The binder covers a helical surface of a bacterial toxin, where a tryptophan and several aliphatic side chains form a hydrophobic patch bordered by acidic residues. All binding outcomes here are predictions drawn from computed structures of the complex, and nothing is measured.

Target sequence: MPAVKRTAQAEEDLIEIWIYIAQDNPGAADRVLDDIEEKCDALANNPLMGRLRAEIAPELRYFAVGKYLILYRTVQDGIEVVRVIHGARDWHHLF

Starting minibinder, 92 residues: RTVEEKVKLMTETMIDMIKKLGERHPEARGVLERARRLLGEAGEDLERIRAVMLETIAELERLLSDPEAQKHIRRMEYLAKFIEQVIEARRQ

A model of the two together, with the target as the first chain:
């Protein structure tokens, strides 16, 4: 079965996103994380779905979910989520 | 928000999650009500908050195996990880 792996930083990103939204609306925070997780599962089943940005990092791809970008790379049996960041953020310097 | 306000929000969020999970899982209701009470009693005591969260997560992992419950347990793990990060930052 395709796997969704997460780097330590991606896990921290998800925690911070959830906490940020939950401060105002815990239900909305749950829905945002549900949406991100559902898209991560979809990406694991079709890893080439996201837009390739190899000029930033080898095999790096991204896919938008609401206001957030899932930054990931393909692996043998699925994907590895490298970061999950707000789409307005200048993320190119993170690599 | 200050770190103290974020900690309070995180414990309140855990309590809300406990209520929702207990509505769907009567077999865990006793564990969840104990966790709710102990979190309310812990106040701002980070070590007590962390201990309650970790113990509750461990017990829920043993009692509940369905995918929806596991998703909620993962979010509880996120809250515990935040508390651990605050504790670690204060040790430095």

The binder meets the toxin with helices 1 and 4. Each variant is made from the reference, the best design so far, and compared with it. Toxin residues are labelled "target"; all others are the binder's.

Q: Met10 in helix 1 rests against target Ile19, while Arg29 in helix 2 makes no lasting contact. Is predicted binding increased, decreased or unchanged by M10F+R29E?

A: Greatly increased, and this variant becomes the reference. Phe10 meets target Trp18, Ala22 and Gln23, Lys81 picks up target Ile19, and Glu29 stays off the interface. The aromatic ring plausibly covers the patch better, though neither substitution is tested alone.

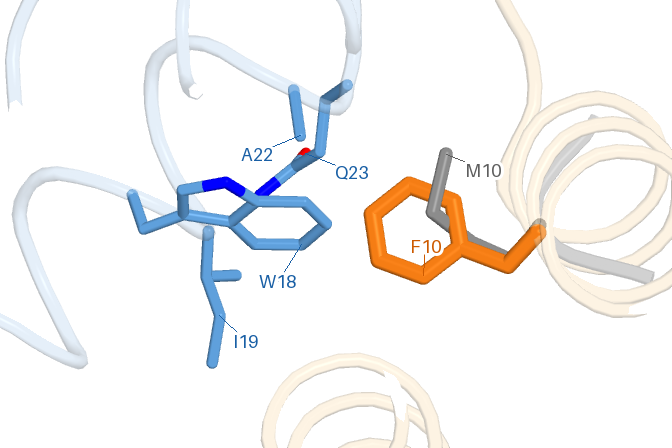
M10F, with the old side chain gray, the new one orange, and target Trp18, Ile19, Ala22 and Gln23 blue. Only one of the repeated predictions is pictured each time, with dashes for its possible hydrogen bonds; only those that persist from model to model count as bonds in the text.

Q: Met17 in helix 1 grazes target Trp18, and Gln85 in helix 4 hydrogen-bonds to target Glu16. Does M17Q+Q85H improve binding?

A: No, it makes predicted binding far worse, and no reliable pose emerges. Added polarity beside the tryptophan or a lost hydrogen bond could be responsible.

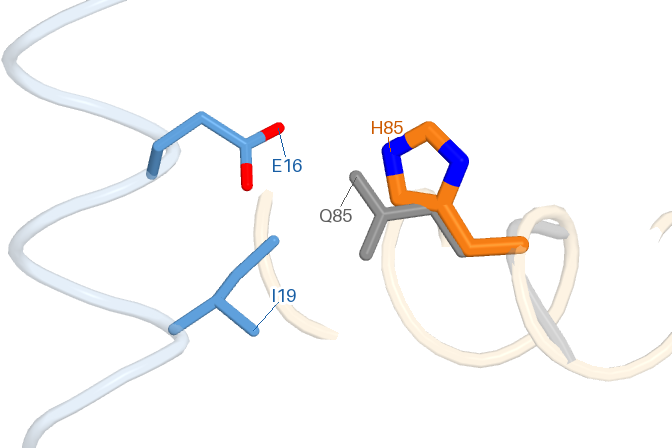
Q85H beside target Glu16 and Ile19.

Q: In helix 4, Lys81 and Phe82 both lie against target Ile19, and Phe82 also meets target Gln23. Would K81A+F82N disrupt binding?

A: Yes, modelled binding is severely disrupted, leaving the binder's placement uncertain. Shortening one side chain and making the other polar probably uncovers the target isoleucine.

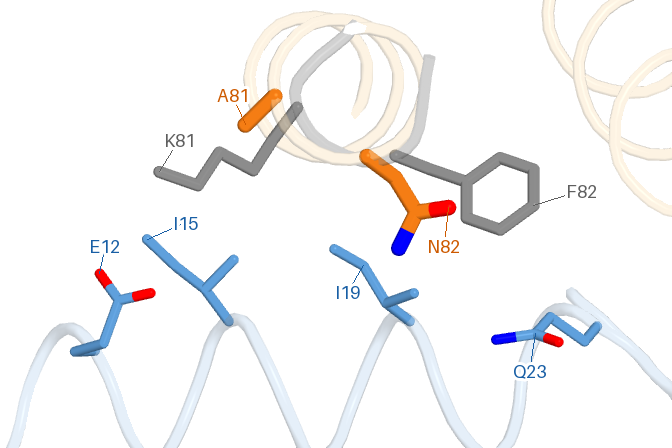
K81A+F82N with target Glu12, Ile15, Ile19 and Gln23.

Q: Phe10 sits against target Trp18, Ala22 and Gln23. What happens to binding when the binder carries F10W?

A: Binding is predicted to deteriorate sharply, with no convincing pose. The larger indole may not fit a site that accommodates a phenyl ring.

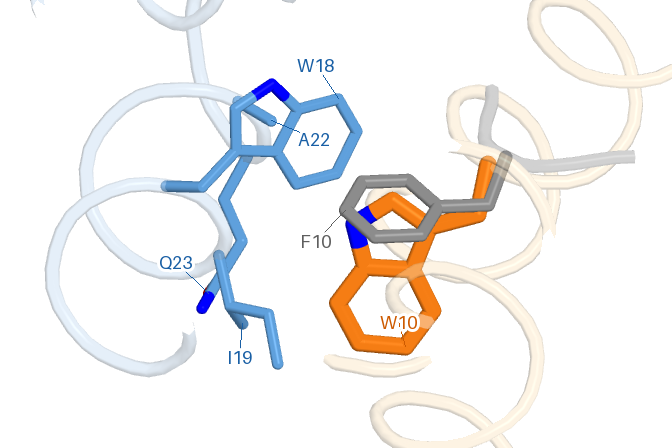
F10W near target Trp18, Ile19, Ala22 and Gln23.

Q: Tyr78 in helix 4 contacts target Ile15, Trp18 and Leu33. Is predicted binding increased, decreased or unchanged by Y78R?

A: Greatly decreased, and the complex is poorly defined. Although acidic residues lie nearby, these immediate partners are hydrophobic and likely suit a ring better than a charged group.

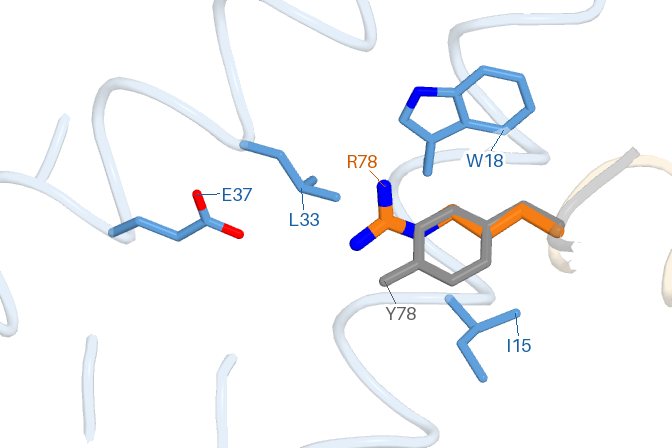
Y78R with target Ile15, Trp18, Leu33 and Glu37.

Q: Arg74 in helix 4 only brushes target Glu37. Does R74A improve binding?

A: No, computed binding is far worse, without a dependable pose. So faint a contact does not explain the loss, though longer-range attraction to the acidic surface may matter.

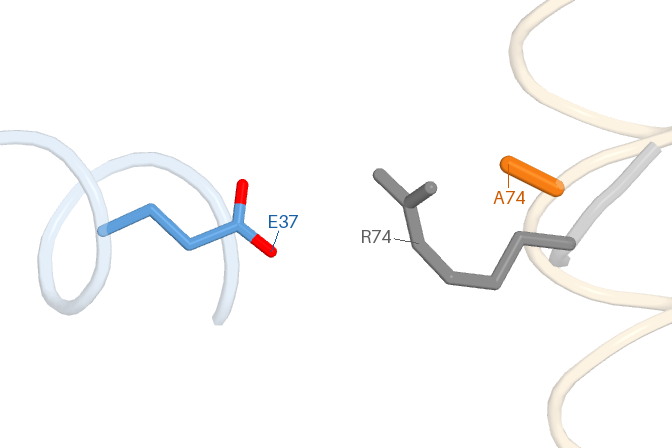
R74A beside target Glu37.

Q: Phe82 covers target Ile19 and Gln23. Would F82V disrupt binding?

A: Yes, predicted binding falls steeply and the placement becomes unclear. Hydrophobicity alone seems insufficient here, since valine lacks the ring's reach and area.

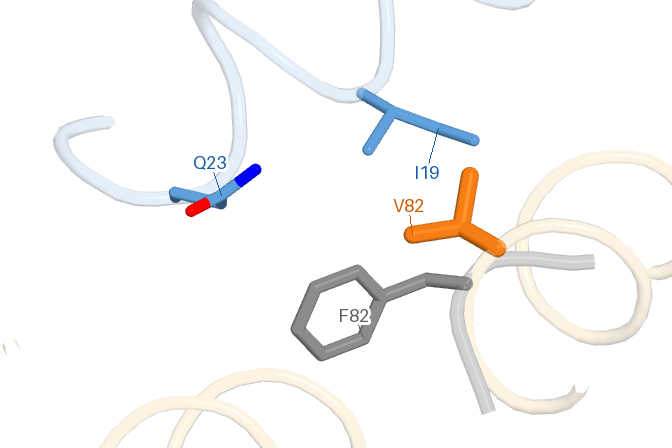
F82V with target Ile19 and Gln23.

Q: Phe10 touches target Trp18, Ala22 and Gln23. Arg75 in helix 4 lies along target Trp18 and Leu33 and forms salt bridges with target Asp30, Asp34 and Glu37. What happens to binding with F10Y+R75V?

A: Modelled binding deteriorates greatly, and the binder adopts a different pose. Tyr10 contacts target Ile15, Glu16 and Ile19, hydrogen-bonding to the glutamate, while Val75 keeps only target Trp18. The lost salt bridges are a likely cost, but the new hydroxyl may also encourage the shift.

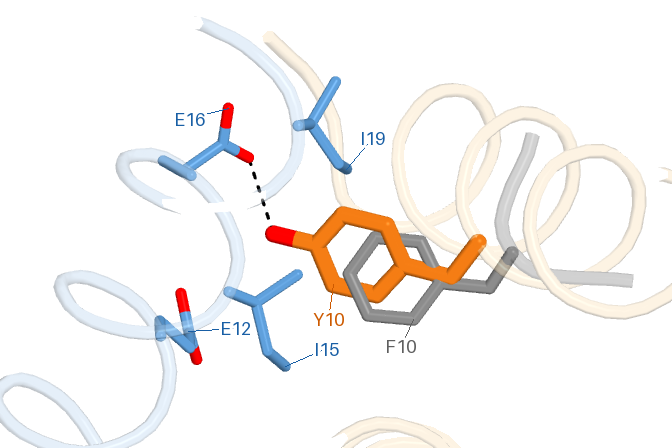
F10Y with target Glu12, Ile15, Glu16 and Ile19.

Q: Leu9 in helix 1 leans on target Pro26, and Arg74 skims target Glu37. Is predicted binding increased, decreased or unchanged by L9N+R74H?

A: Greatly decreased, with no trustworthy arrangement. Asparagine offers the proline less nonpolar surface, and histidine is mostly uncharged, so either could contribute.

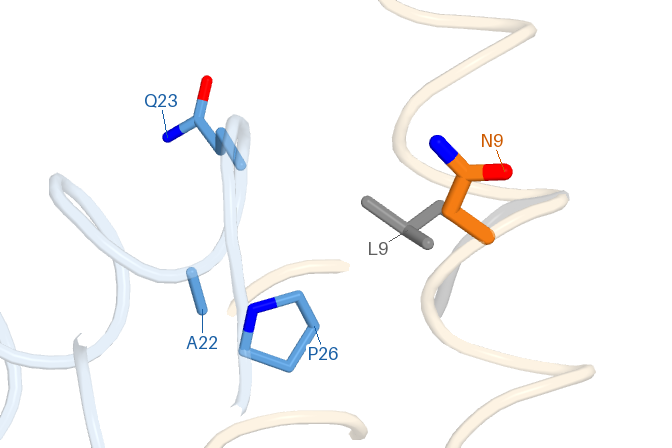
L9N near target Ala22, Gln23 and Pro26.

Q: Lys6 in helix 1 rests on and hydrogen-bonds to target Gln23, and Gln85 hydrogen-bonds to target Glu16. Does K6R+Q85R improve binding?

A: No, it makes predicted binding worse. Arg6 keeps the lysine's contacts, and Arg85 forms salt bridges with target Glu12 and Glu16. However, Leu9 moves from target Pro26 to target Gln23, Lys81 loses target Ile19, and Phe82 loses target Gln23. The disturbed packing may outweigh the new charge pairs.

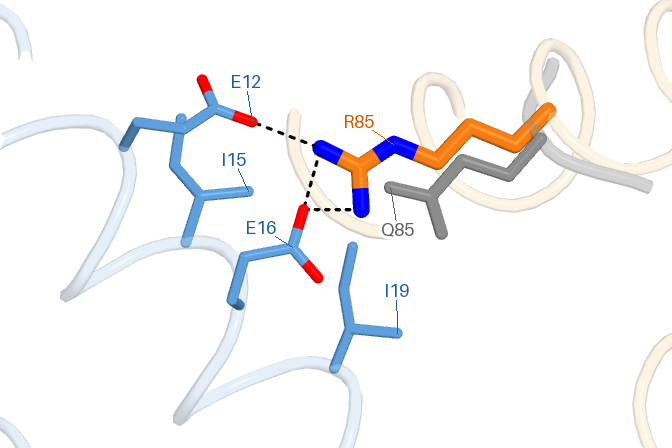
Q85R with target Glu12, Ile15, Glu16 and Ile19.

Q: Leu32 in helix 2 has no persistent target contact, while Lys81 touches target Ile19. Would L32Y+K81T disrupt binding?

A: Yes, a large loss is predicted, and the pose is unresolved. Threonine lacks lysine's long hydrocarbon stem, and tyrosine might disturb the binder's own fold.

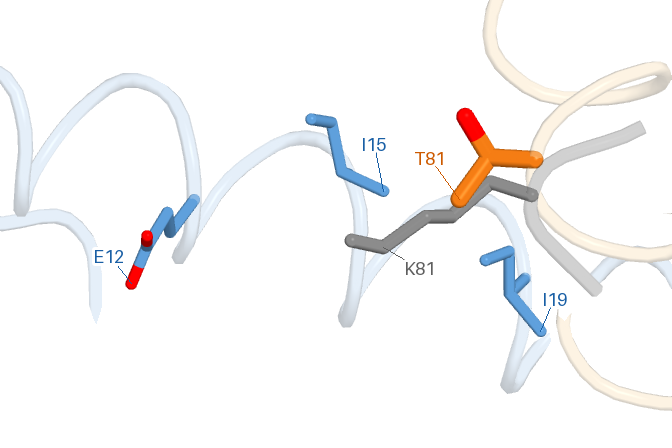
K81T beside target Glu12, Ile15 and Ile19.

Q: Arg75 pairs with target Asp30, Asp34 and Glu37 and touches target Trp18 and Leu33. What happens to binding with R75V alone?

A: Predicted binding deteriorates sharply, and no credible pose remains. This isolates the arginine's importance, probably as a counter-charge to the acidic cluster.

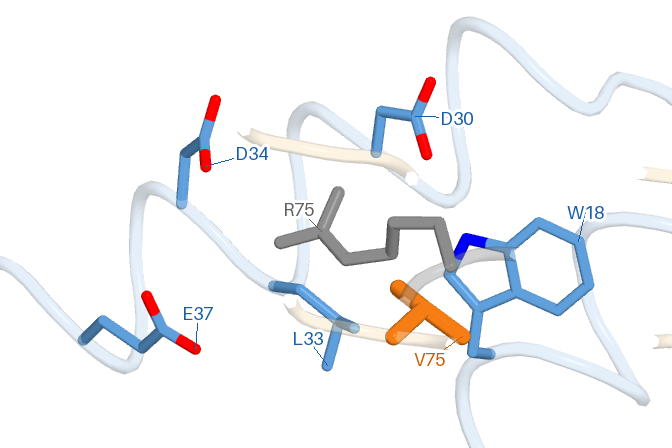
R75V with target Trp18, Asp30, Leu33, Asp34 and Glu37.

Q: Ile18 in binder helix 1 makes no lasting target contact, and Lys81 rests on target Ile19. Is predicted binding increased, decreased or unchanged by I18A+K81T?

A: Greatly decreased, with the placement in doubt. Both variants carrying K81T fare poorly, which casts suspicion on it, but alanine could also weaken the binder's internal packing.

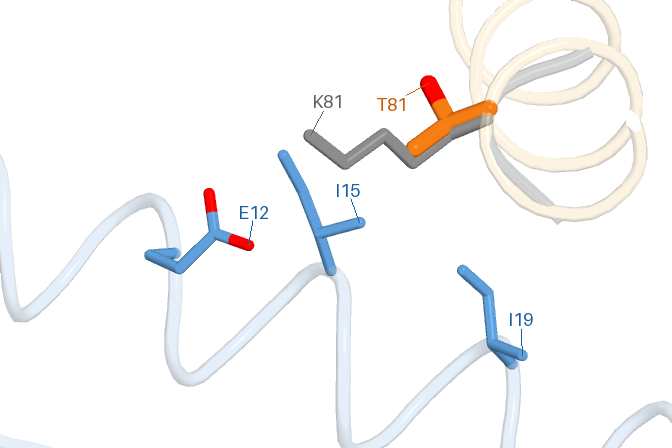
K81T near target Glu12, Ile15 and Ile19.

Q: Leu79 in helix 4 contacts target Trp18. Does L79V improve binding?

A: Yes, predicted binding improves, and this variant becomes the reference. Val79 still meets target Trp18, while Arg75 no longer does. A smaller side chain may seat the tryptophan more comfortably, though the contacts do not establish why.

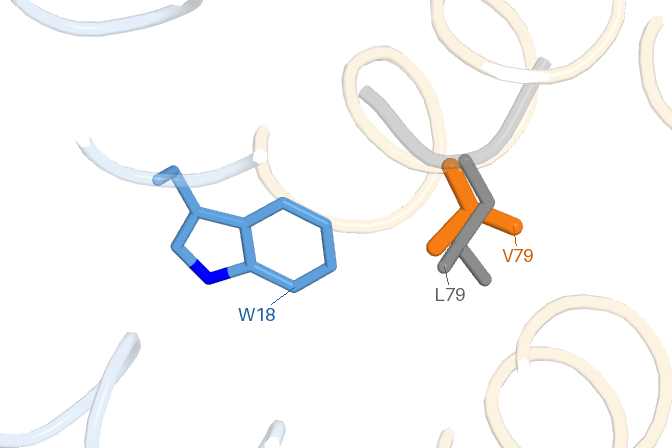
L79V beside target Trp18.

Q: Arg75 forms salt bridges with target Asp30, Asp34 and Glu37 and touches target Leu33, while Tyr78 covers target Ile15, Trp18 and Leu33. Would R75K+Y78H disrupt binding?

A: Yes, computed binding is badly disrupted, with no clear pose. Lysine keeps the charge but lacks arginine's broad hydrogen-bonding group, and histidine offers less hydrophobic surface than tyrosine. Either may account for the loss.

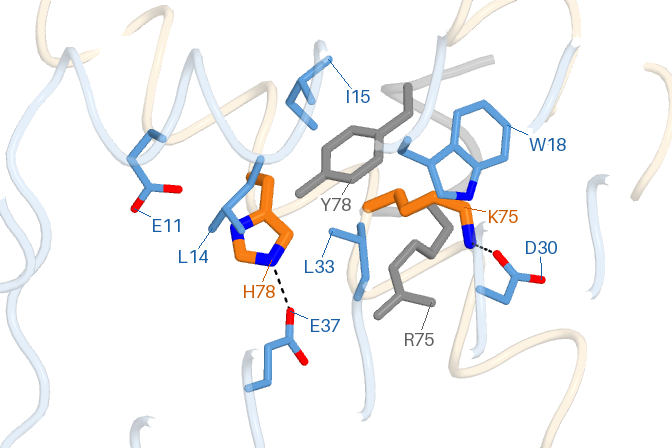
R75K+Y78H with target residues including Ile15, Trp18, Asp30, Leu33 and Glu37.

Q: Neither Gly22 in helix 1 nor His72 in helix 4 consistently touches the target. What happens to binding with G22A+H72I?

A: Binding is expected to improve, and this variant becomes the reference. Neither new residue joins the interface. Arg75 gains packing against target Asp30, while Arg1 loses a hydrogen bond to the backbone of target Gln23 and Lys81 loses contact with target Ile15. The benefit may be indirect, since alanine favors helices and isoleucine could improve internal packing.

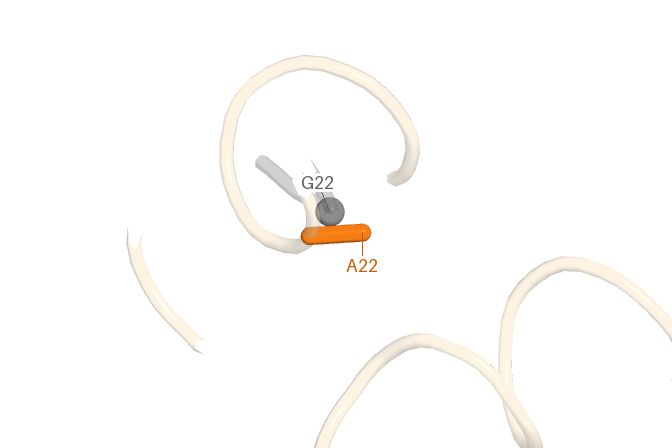
G22A, with no target residue close enough to be drawn.

Q: Met17 now lies against target Trp18, and Gln85 hydrogen-bonds to target Glu16. Is predicted binding increased, decreased or unchanged by M17W+Q85R?

A: Greatly decreased, despite new contacts. Trp17 keeps target Trp18 and hydrogen-bonds to target Asp30, Arg85 pairs with target Glu12 and Glu16, and Arg1 and Lys81 regain the contacts just lost. Yet Lys81 leaves target Ile19 and Phe82 leaves target Gln23, as in K6R+Q85R. This suggests that Arg85 unsettles neighboring packing, although the bulky tryptophan may add strain.

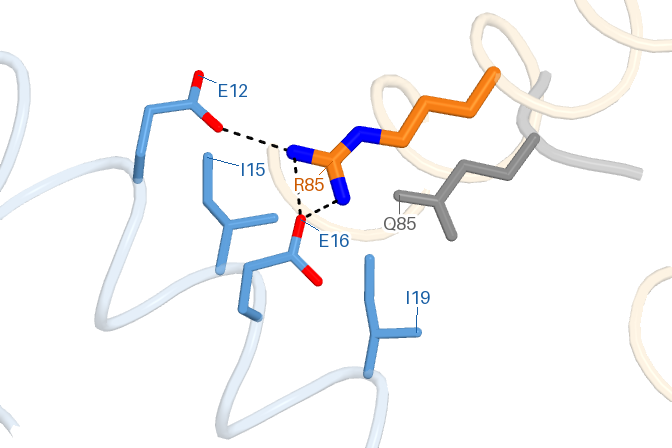
Q85R near target Glu12, Ile15, Glu16 and Ile19.

Q: Arg74 lightly touches target Glu37, and Phe82 rests on target Ile19 and Gln23. Does R74F+F82L improve binding?

A: No, predicted binding is far worse, and the pose is unreliable. Losing the charge at position 74 or the ring at 82 could each hurt, as R74A and F82V suggest.

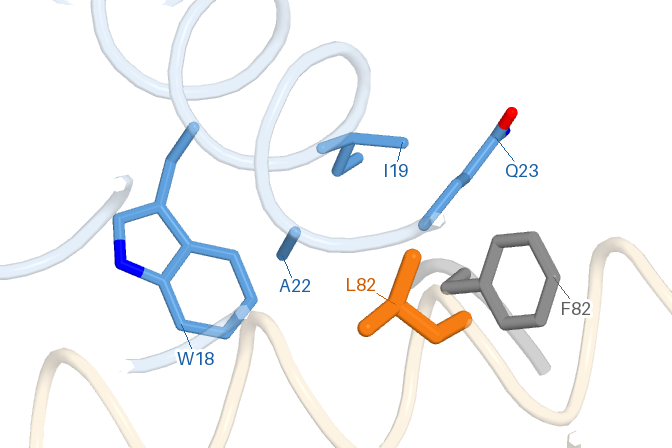
F82L with target Trp18, Ile19, Ala22 and Gln23.

The best design carries M10F+R29E+L79V+G22A+H72I. It has a confidently modelled interface and is predicted to bind far better than the start.

Its sequence: RTVEEKVKLFTETMIDMIKKLAERHPEAEGVLERARRLLGEAGEDLERIRAVMLETIAELERLLSDPEAQKIIRRMEYVAKFIEQVIEARRQ

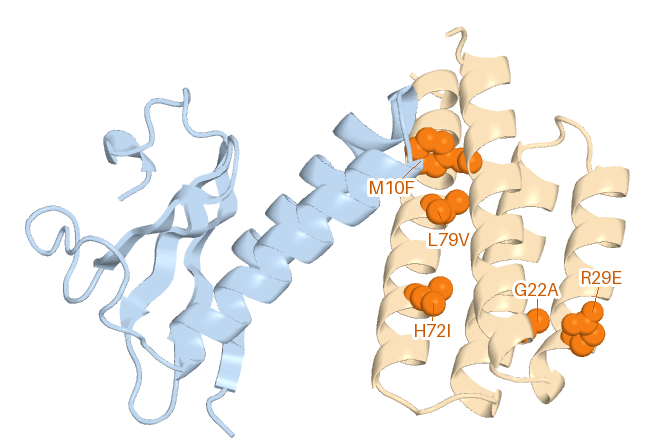
The final complex, with the target pale blue, the binder pale orange and the substituted side chains as orange spheres.

The predictions favor closely fitted hydrophobic side chains around target Trp18 and Ile19: phenylalanine at binder positions 10 and 82, tyrosine at 78 and the smaller valine at 79. They also favor Arg75 facing target Asp30, Asp34 and Glu37, with Arg74 alongside. Leu9, Met17, Lys81 and Gln85 seem worth keeping, though they are changed only in pairs. Around the edge, Lys6 meets target Gln23, Thr13 meets target Pro26, and Lys71 pairs with target Asp34.

The predictions argue against enlarging the ring at 10, replacing the rings at 78 and 82 with charged or smaller side chains, and removing the charge at 74 or 75. Extra salt bridges from position 85 appear a poor trade when nearby packing is lost, whereas substitutions away from the interface that may steady the binder's helices can help.